Q: The target is chorismate mutase from Selenomonadaceae: MQGIRGAITVENDTKEEIIVAVQKMLKSILSENDITSEDIGAAIFSATDDIKSAFPAFAARQLPGWNLVPLFDAQQLDIENSIRKCIRVLLLVNTDKTQKEIKHIYLGRAATLRPDIH

The starting minibinder is: SSMFMGATEEELEEAMKIFQKAMEVLEEELEEEGDEMSDDEIEDIEQFMEEIAMFMMELEEQMENS

Computed backbone of the complex, before any changes:
């Protein structure tokens, strides 16, 4: 079992932007790592305290095939210098890929977390 | 008064296994690839680990009361 990390930002704290952003991040993770929702053992989300308009898990539950995936919204910490309006996820995935073969997905302003991978 | 209110003992145990596995996975990533990570990525992983640890503490309290 491997962990796949993702992060994305929104420009505005709205339900619509949060849903679109979370779904984009999850689709990118699944596509880039050649997995389907059936390979996911759990998804654990975290969001900065300026994300108040929707739970990330709510956005994930709307995706086809995600109804049986265990979803959790972590209580976020207010860390100084963290990226604002940021949603993060850890997927626990059943895969034959090694850690070095896993592609973590950093979108929007969250891309600055890994400037080395562009 | 916790996010696990109303959960069965079985549901609490399954959540604990999930969080334990998540913690294990993140720890292994830091051990094996931490030297190649930016400081910002390391901080994000450590923040996620702390948030998971808080969930696990809530689960333990709930399991004591069940």
């Amino acid at each position: 079992m491997q962990g796949i990390r993702g992060a994305i930002t929104v420009e505005n704290d709205t339900k619509e932007e949060i849903i679109v952003a979370v779904q984009k991040m999850l689709k990118s993770i699944l596509s880039e790592n050649d997995i389907t929702s059936e390979d996911i053992g759990a998804a654990i989300f975290s969001a900065t305290d300026d994300i108040k308009s929707a739970f990330p898990a709510f956005a994930a539950r709307q995706l086809p095939g995600w109804n049986l995936v265990p979803l959790f919204d972590a209580q976020q910490l207010d860390i100084e210098n963290s990226i604002r309006k940021c949603i993060r996820v850890l997927l626990l995935v059943n895969t034959d890929k090694t850690q070095k073969e896993i592609k973590h997905i950093y979108l929007g302003r969250a891309a600055t977390l890994r400037p080395d991978i562009h | 008064s916790s996010m696990f209110m109303g959960a069965t003992e079985e549901e609490l145990e399954e959540a604990m296994k999930i969080f334990q596995k998540a913690m294990e996975v993140l720890e292994e990533e830091l051990e094996e690839e931490g030297d190649e990570m930016s400081d910002d990525e390391i901080e994000d992983i450590e923040q996620f680990m702390e948030e998971i640890a808080m969930f696990m503490m809530e689960l333990e309290e709930q399991m004591e009361n069940s």

A: All structures and binding effects here are model predictions, and experiments might show something different.

Q: Call the best design so far the template. The first mutant is M3F, in a binder loop where Met3 only grazes the target's Asp73. Is predicted binding tighter, looser or the same?

A: About the same, so the template stays. Phe3 rests against the target's Phe72, but this aromatic contact seems to add little.

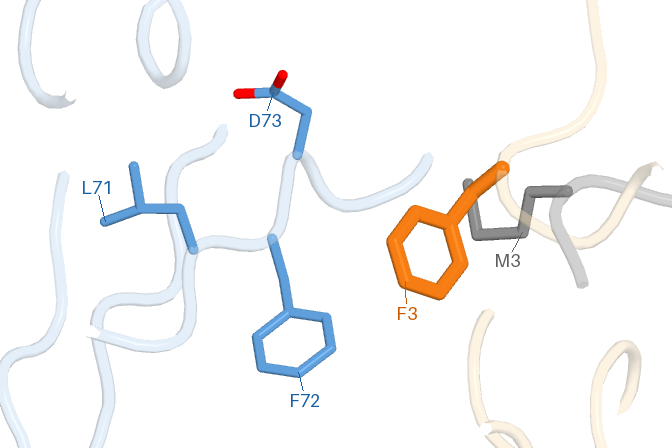
M3F beside target Leu71, Phe72 and Asp73, with the old side chain gray, the new one orange and target residues blue. Each close-up shows one of several predicted models, with close polar atoms joined by dashes; the text goes by what most predictions agree on, which may be fewer bonds.

Q: In binder helix 1, Glu28 hardly reaches the target's Gln99. Does E28R show enhanced predicted affinity?

A: Yes, enhanced, and it becomes the template. Arg28 hydrogen-bonds to the target's Gln2, Gln99 and Met1 backbone, probably because arginine offers more reach and several hydrogen-bond donors. Binder Glu33 also gains a hydrogen bond to that Gln99, and binder Ile52 meets target Ile44.

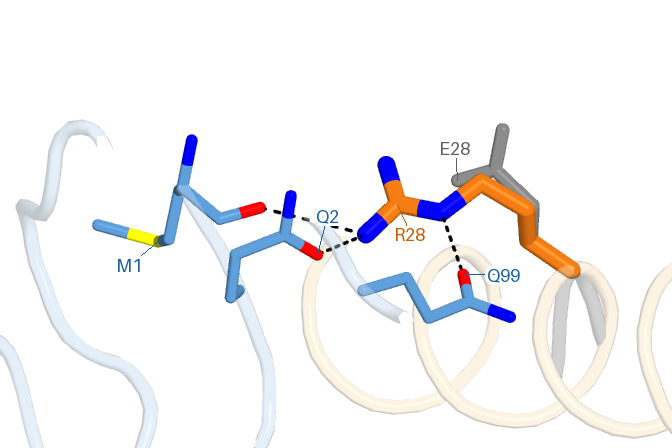
E28R with target Met1, Gln2 and Gln99.

Q: A7L/Q47N/F48M changes loop residue Ala7, which has no lasting target contact, and two helix 2 residues. Gln47 lies against target Ile79, and Phe48 against target Ile44, Ser46, Arg88, Val89 and Leu90. Would this mutant be expected to outcompete the template?

A: Plausibly not; they look evenly matched, and the template stays. Leu7 finds no steady partner, Asn47 keeps target Ile79, and Met48 keeps only target Leu90. The contacts don't explain why so much lost packing is tolerated.

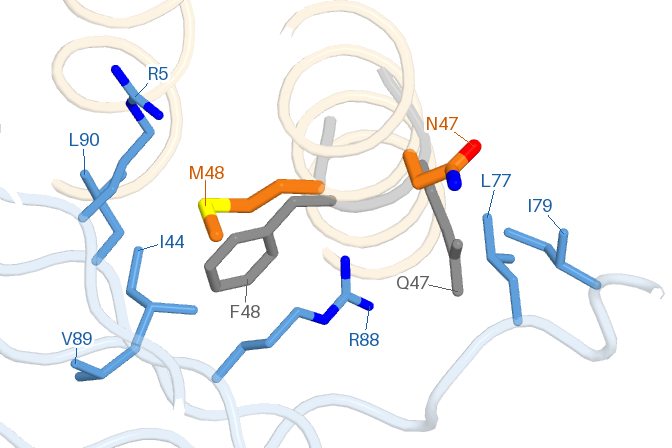
F48M and Q47N near target Ile44, Ile79, Arg88 and Leu90.

Q: Val25 in helix 1 touches target Leu92. In helix 2, Glu41 forms a salt bridge with target Arg5 and touches Arg114, while Met54 meets target Leu77. Which way does predicted binding move with V25I/E41R/M54N?

A: Downward, so these edits are dropped. Ile25 shifts to target Met1 and Gln2, and Asn54 nearly loses target Leu77. Arg41 hydrogen-bonds to target His104 and touches Pro115, but puts a positive charge beside Arg5. Repulsion is a likely cost, though no edit is isolated.

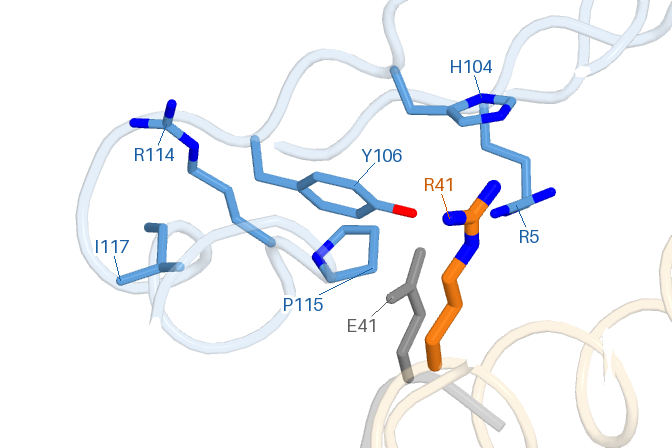
E41R among target Arg5, His104, Arg114 and Pro115.

Q: Phe19 in helix 1 sits against target Ile44 and Phe72. How does F19L affect the computed favourability of binding?

A: It is essentially unaffected, and Phe19 stays. Leu19 only brushes target Ile44, which suggests the ring is dispensable when another hydrophobic side chain replaces it.

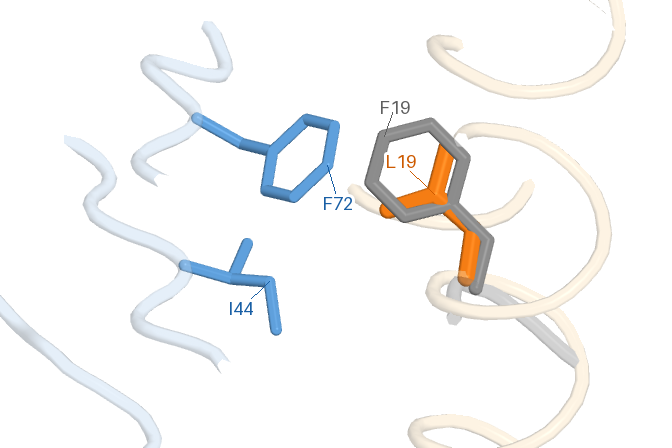
F19L with target Ile44 and Phe72.

Q: F19Y/E41D adds a hydroxyl to that ring and shortens the acid paired with target Arg5. What is the predicted verdict: tighter, looser or the same?

A: Looser, so neither edit is kept. Tyr19 retains its neighbours and hydrogen-bonds to the target's Asp73 backbone. Asp41 pairs with target Arg5 and Arg114 but approaches the negative Asp116, and binder Ile18 loses target Pro70. Those costs may outweigh the new contacts, and either edit could be responsible.

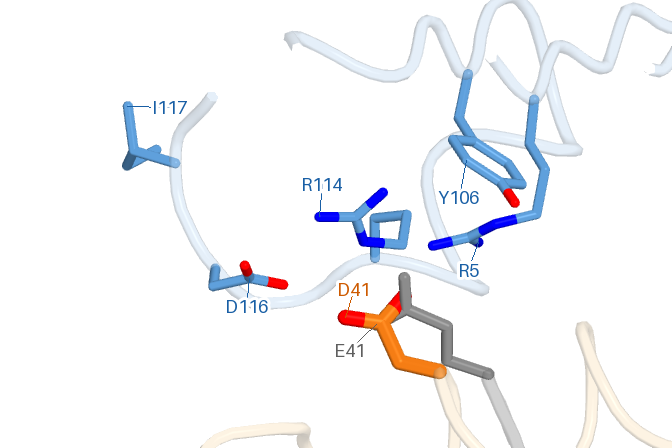
E41D near target Arg5, Arg114 and Asp116.

Q: Glu29 in helix 1 pairs with target Arg5 and touches Gln99. Does E29D enhance modelled affinity?

A: No, it is comparable, and the template stands. Asp29 keeps the salt bridge and hydrogen-bonds to target Gln99, so either length of acid seems to serve.

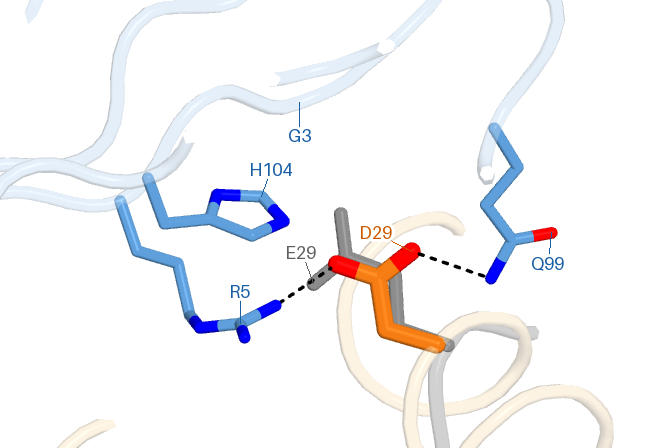
E29D with target Gly3, Arg5, Gln99 and His104.

Q: F48M/E51A revisits Phe48, on the target's strands. Its helix 2 neighbour Glu51 pairs with target Arg88 and hydrogen-bonds to Ser46 and the Leu77 backbone. Would this mutant outcompete the template in the predictions?

A: Yes, plausibly it would, and it becomes the template. Met48 lies against target Arg88, Val89 and Leu90, Ala51 skims target Ala74, and binder Gln47 gains a hydrogen bond to target Gln76. Perhaps Glu51's bonds do not repay the cost of stripping water from its charge, but neither edit appears alone, so the credit goes to the pair.

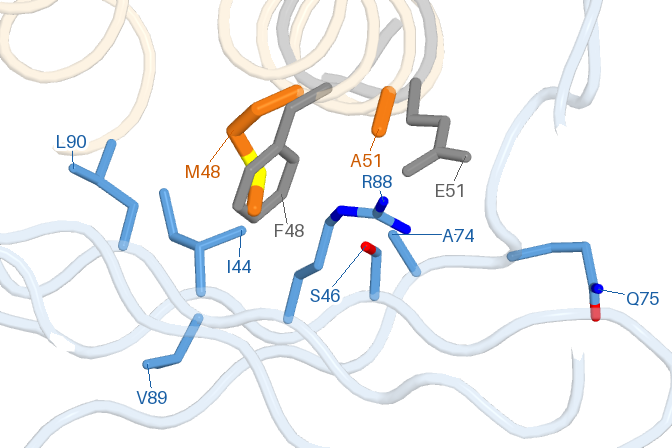
F48M/E51A near target Ser46, Ala74, Arg88, Val89 and Leu90.

Q: M3F/E33R/M48E alters that Met48, the loop's Met3 near target Asp73, and helix 1's Glu33, which hydrogen-bonds to target Gln99 and touches Lys100. Where does predicted binding move?

A: Steeply downward, and the template is unchanged. Phe3 and Glu48 make only glancing contacts, while Arg33 touches target Gln99 without the hydrogen bond. Since M3F alone is neutral in the starting design, the likelier causes are a charge beside the target's hydrophobic Ile44 and Leu90, and the charge reversal near its Lys100.

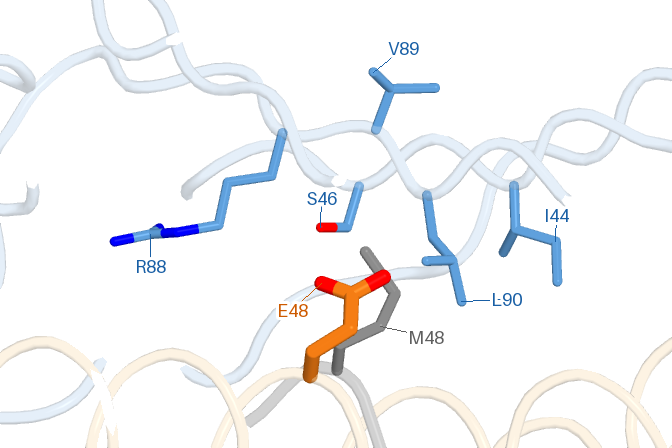
M48E facing target Ile44, Arg88 and Leu90.

Q: Ile18 in helix 1 nestles among target Ala42, Pro70 and Phe72. What does I18Y do to the computed favourability of binding?

A: It goes down, so Ile18 stays. Tyr18 keeps those neighbours and adds a hydrogen bond to the target's Gly41 backbone. The contacts don't explain the loss, though the larger, more polar ring may fit less comfortably.

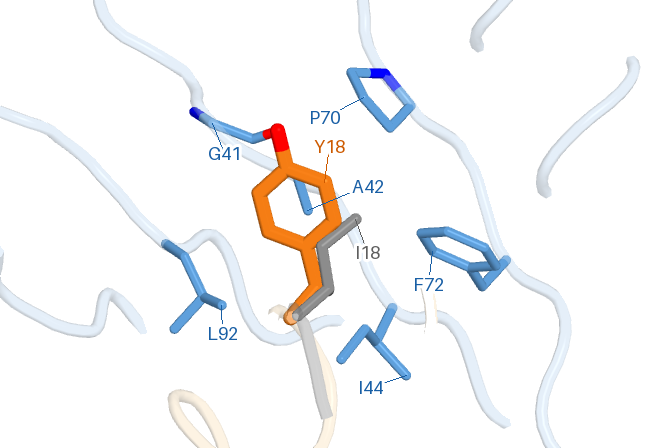
I18Y among target Gly41, Ala42, Pro70 and Phe72.

Q: Along helix 1, Val25 touches target Leu92, Leu26 touches target Leu90, and Glu33 meets target Gln99 and Lys100. Is V25A/L26N/E33V predicted to bind tighter, looser or the same?

A: Much looser, and it is set aside. Ala25 barely reaches target Gly3, Asn26 hydrogen-bonds to target Arg5, and Val33 has no steady partner. Binder Glu41 also loses its bridge to that Arg5. Uncovering the two target leucines probably contributes, along with the lost polar bonds.

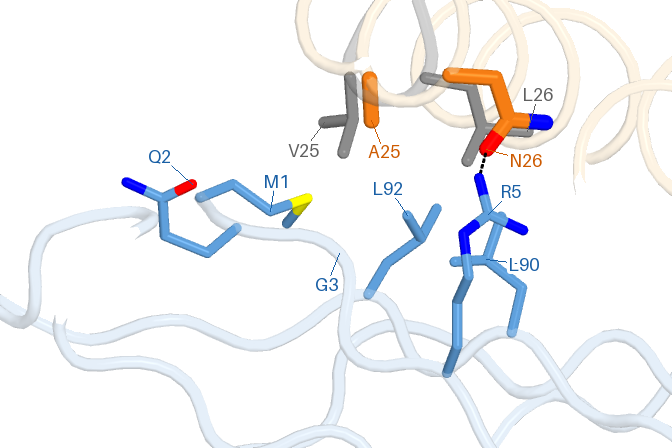
V25A and L26N near target Gly3, Arg5, Leu90 and Leu92.

Q: Binder Phe19 touches target Ile44 and Phe72, Glu41 now bridges target Arg5 and Arg114, and Glu43 in helix 2 has no stable contact. Does F19R/E41R/E43L show enhanced predicted affinity?

A: No, greatly diminished, so the template holds. Arg19 keeps target Phe72 and bonds to the Asp73 backbone but loses Ile44. Arg41 again sits near target Arg5, and Leu43 remains unengaged. Repulsion and a charge on a hydrophobic patch are both plausible causes.

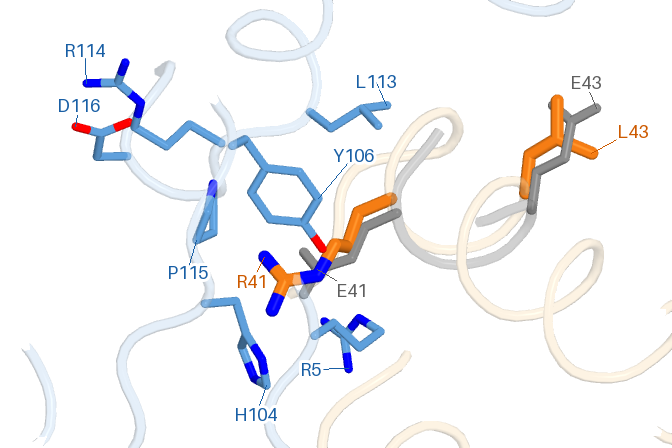
E41R and E43L with target Arg5, Tyr106, Arg114 and Pro115.

Q: Asp44 in helix 2 forms a salt bridge with target Arg88. Would D44E be expected to outcompete the template?

A: Plausibly not; they look evenly matched, and Asp44 stays. Glu44 keeps the bridge and adds packing against target Arg88 and Leu113, apparently to little effect.

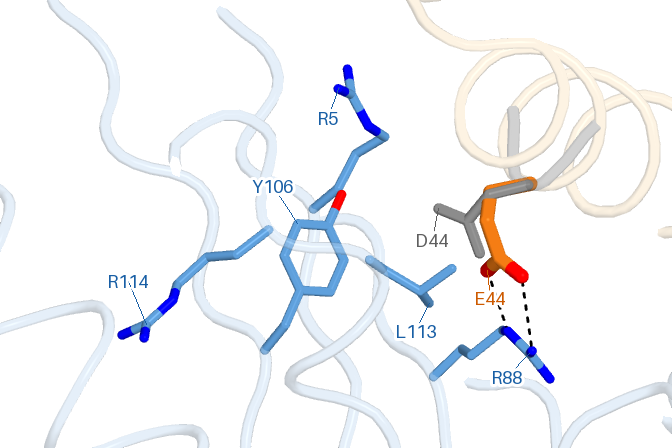
D44E near target Arg5, Arg88 and Leu113.

Q: V25K/E33Q/E41F replaces the valine on target Leu92, the acid by target Gln99 and Lys100, and the acid bridging target Arg5 and Arg114. Which direction does modelled binding take?

A: Far downward, and nothing is carried forward. The mutant cannot be placed reliably on the target, so its contacts are unknown. Removing two acids and adding a lysine may suit this positively charged surface poorly.

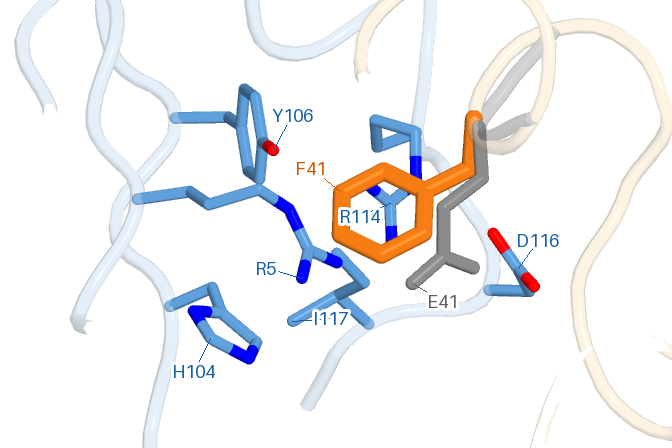
E41F, overlaid on the template's pose, near target Arg5, Tyr106 and Arg114.

Q: Binder Met3 grazes target Asp73, Val25 touches target Leu92, and Phe55 in helix 2 covers target Phe72, Asp73 and Ala74. How does M3Q/V25I/F55M affect the predicted favourability of binding?

A: It goes up, and all three edits enter the template. Gln3 hydrogen-bonds to the target's Asp73 backbone, Ile25 meets target Met1 and Gln2, and Met55 keeps only target Ala74. The new bond may anchor the loop, but the contributions cannot be separated.

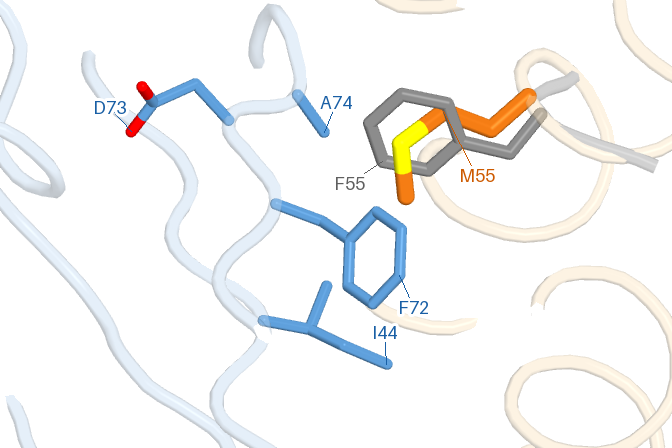
F55M with target Ile44, Phe72, Asp73 and Ala74.

Q: In helix 1, Glu29 pairs with target Arg5 and touches Gln99, which binder Glu32 only brushes. What is the predicted verdict on E29Y/E32N: tighter, looser or the same?

A: About the same, so the template stays. Tyr29 trades the salt bridge for hydrogen bonds to the target's His104 and Gly3 backbone, while Asn32 remains peripheral. Binder Glu36 gains a salt bridge to target Lys100, so gains and losses may cancel.

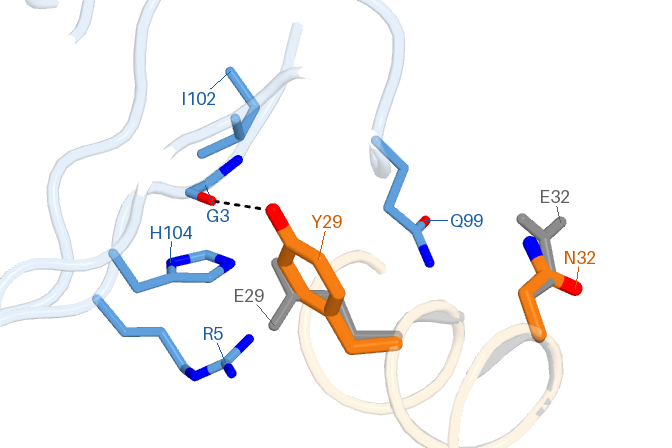
E29Y/E32N near target Gly3, Arg5, Gln99 and His104.

Q: In this template, Asp44 pairs with target Arg88 and already touches Leu113. Does D44E enhance predicted affinity here?

A: No, it is comparable, and Asp44 remains. Glu44 makes the same contacts, though binder Glu41 loses its hold on target Arg114. Either acid again seems adequate.

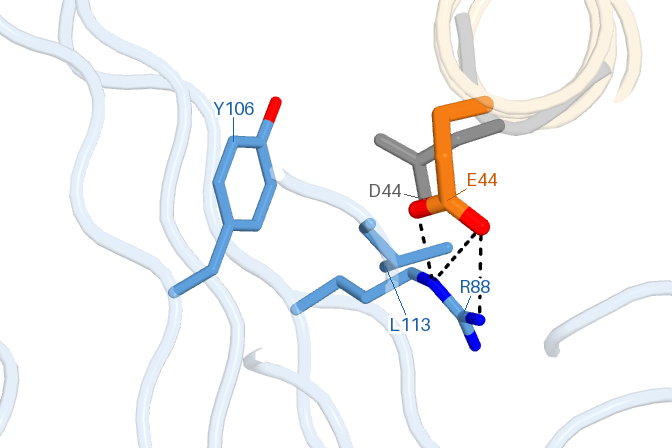
D44E with target Arg88, Tyr106 and Leu113.

Q: Which design is best overall?

A: The one carrying M3Q/V25I/E28R/F48M/E51A/F55M. It is predicted to bind far better than the start, with a confidently modelled interface: SSQFMGATEEELEEAMKIFQKAMEILERELEEEGDEMSDDEIEDIEQMMEAIAMMMMELEEQMENS

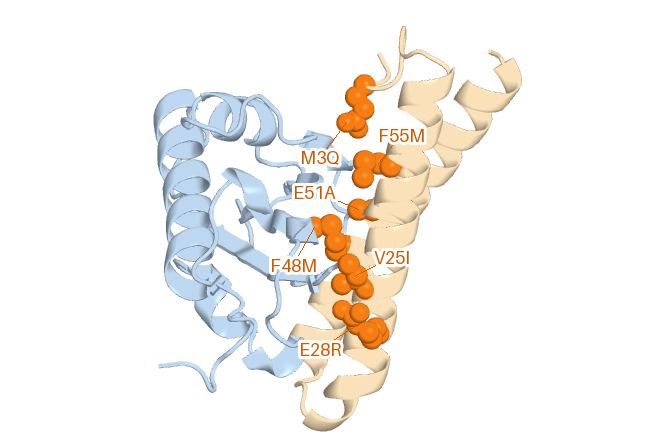
The final complex, with the target pale blue, the binder pale orange and side chains that differ from the start as orange spheres.

Q: What does this target want from a binder?

A: The predictions favor a hydrophobic centre. Binder Phe4, Ala15, Ile18 and Phe19 gather around target Phe72, while binder Ala22, Leu26, Met48 and Ile52 cover target Leu92, Leu90 and Ile44. Position 18 prefers isoleucine to tyrosine, position 19 tolerates leucine, and Met48 does well together with a small Ala51.

Around that centre, they favor acids facing the target's arginines: binder Glu41 for Arg5 and Arg114, and either acid at binder position 44 for Arg88. Position 29 is more forgiving. Hydrogen bonds line the edge, from binder Arg28 to target Gln2 and Gln99, from binder Glu33 to that same Gln99, and from binder Gln3 to the target's Asp73 backbone. Of the retained edits, only E28R shows a predicted gain on its own.

They disfavor arginine at binder position 41, charges at 19 or 48, small or polar replacements at 25 and 26, and giving up Glu33. These warnings all come from combined edits, so each is an inference.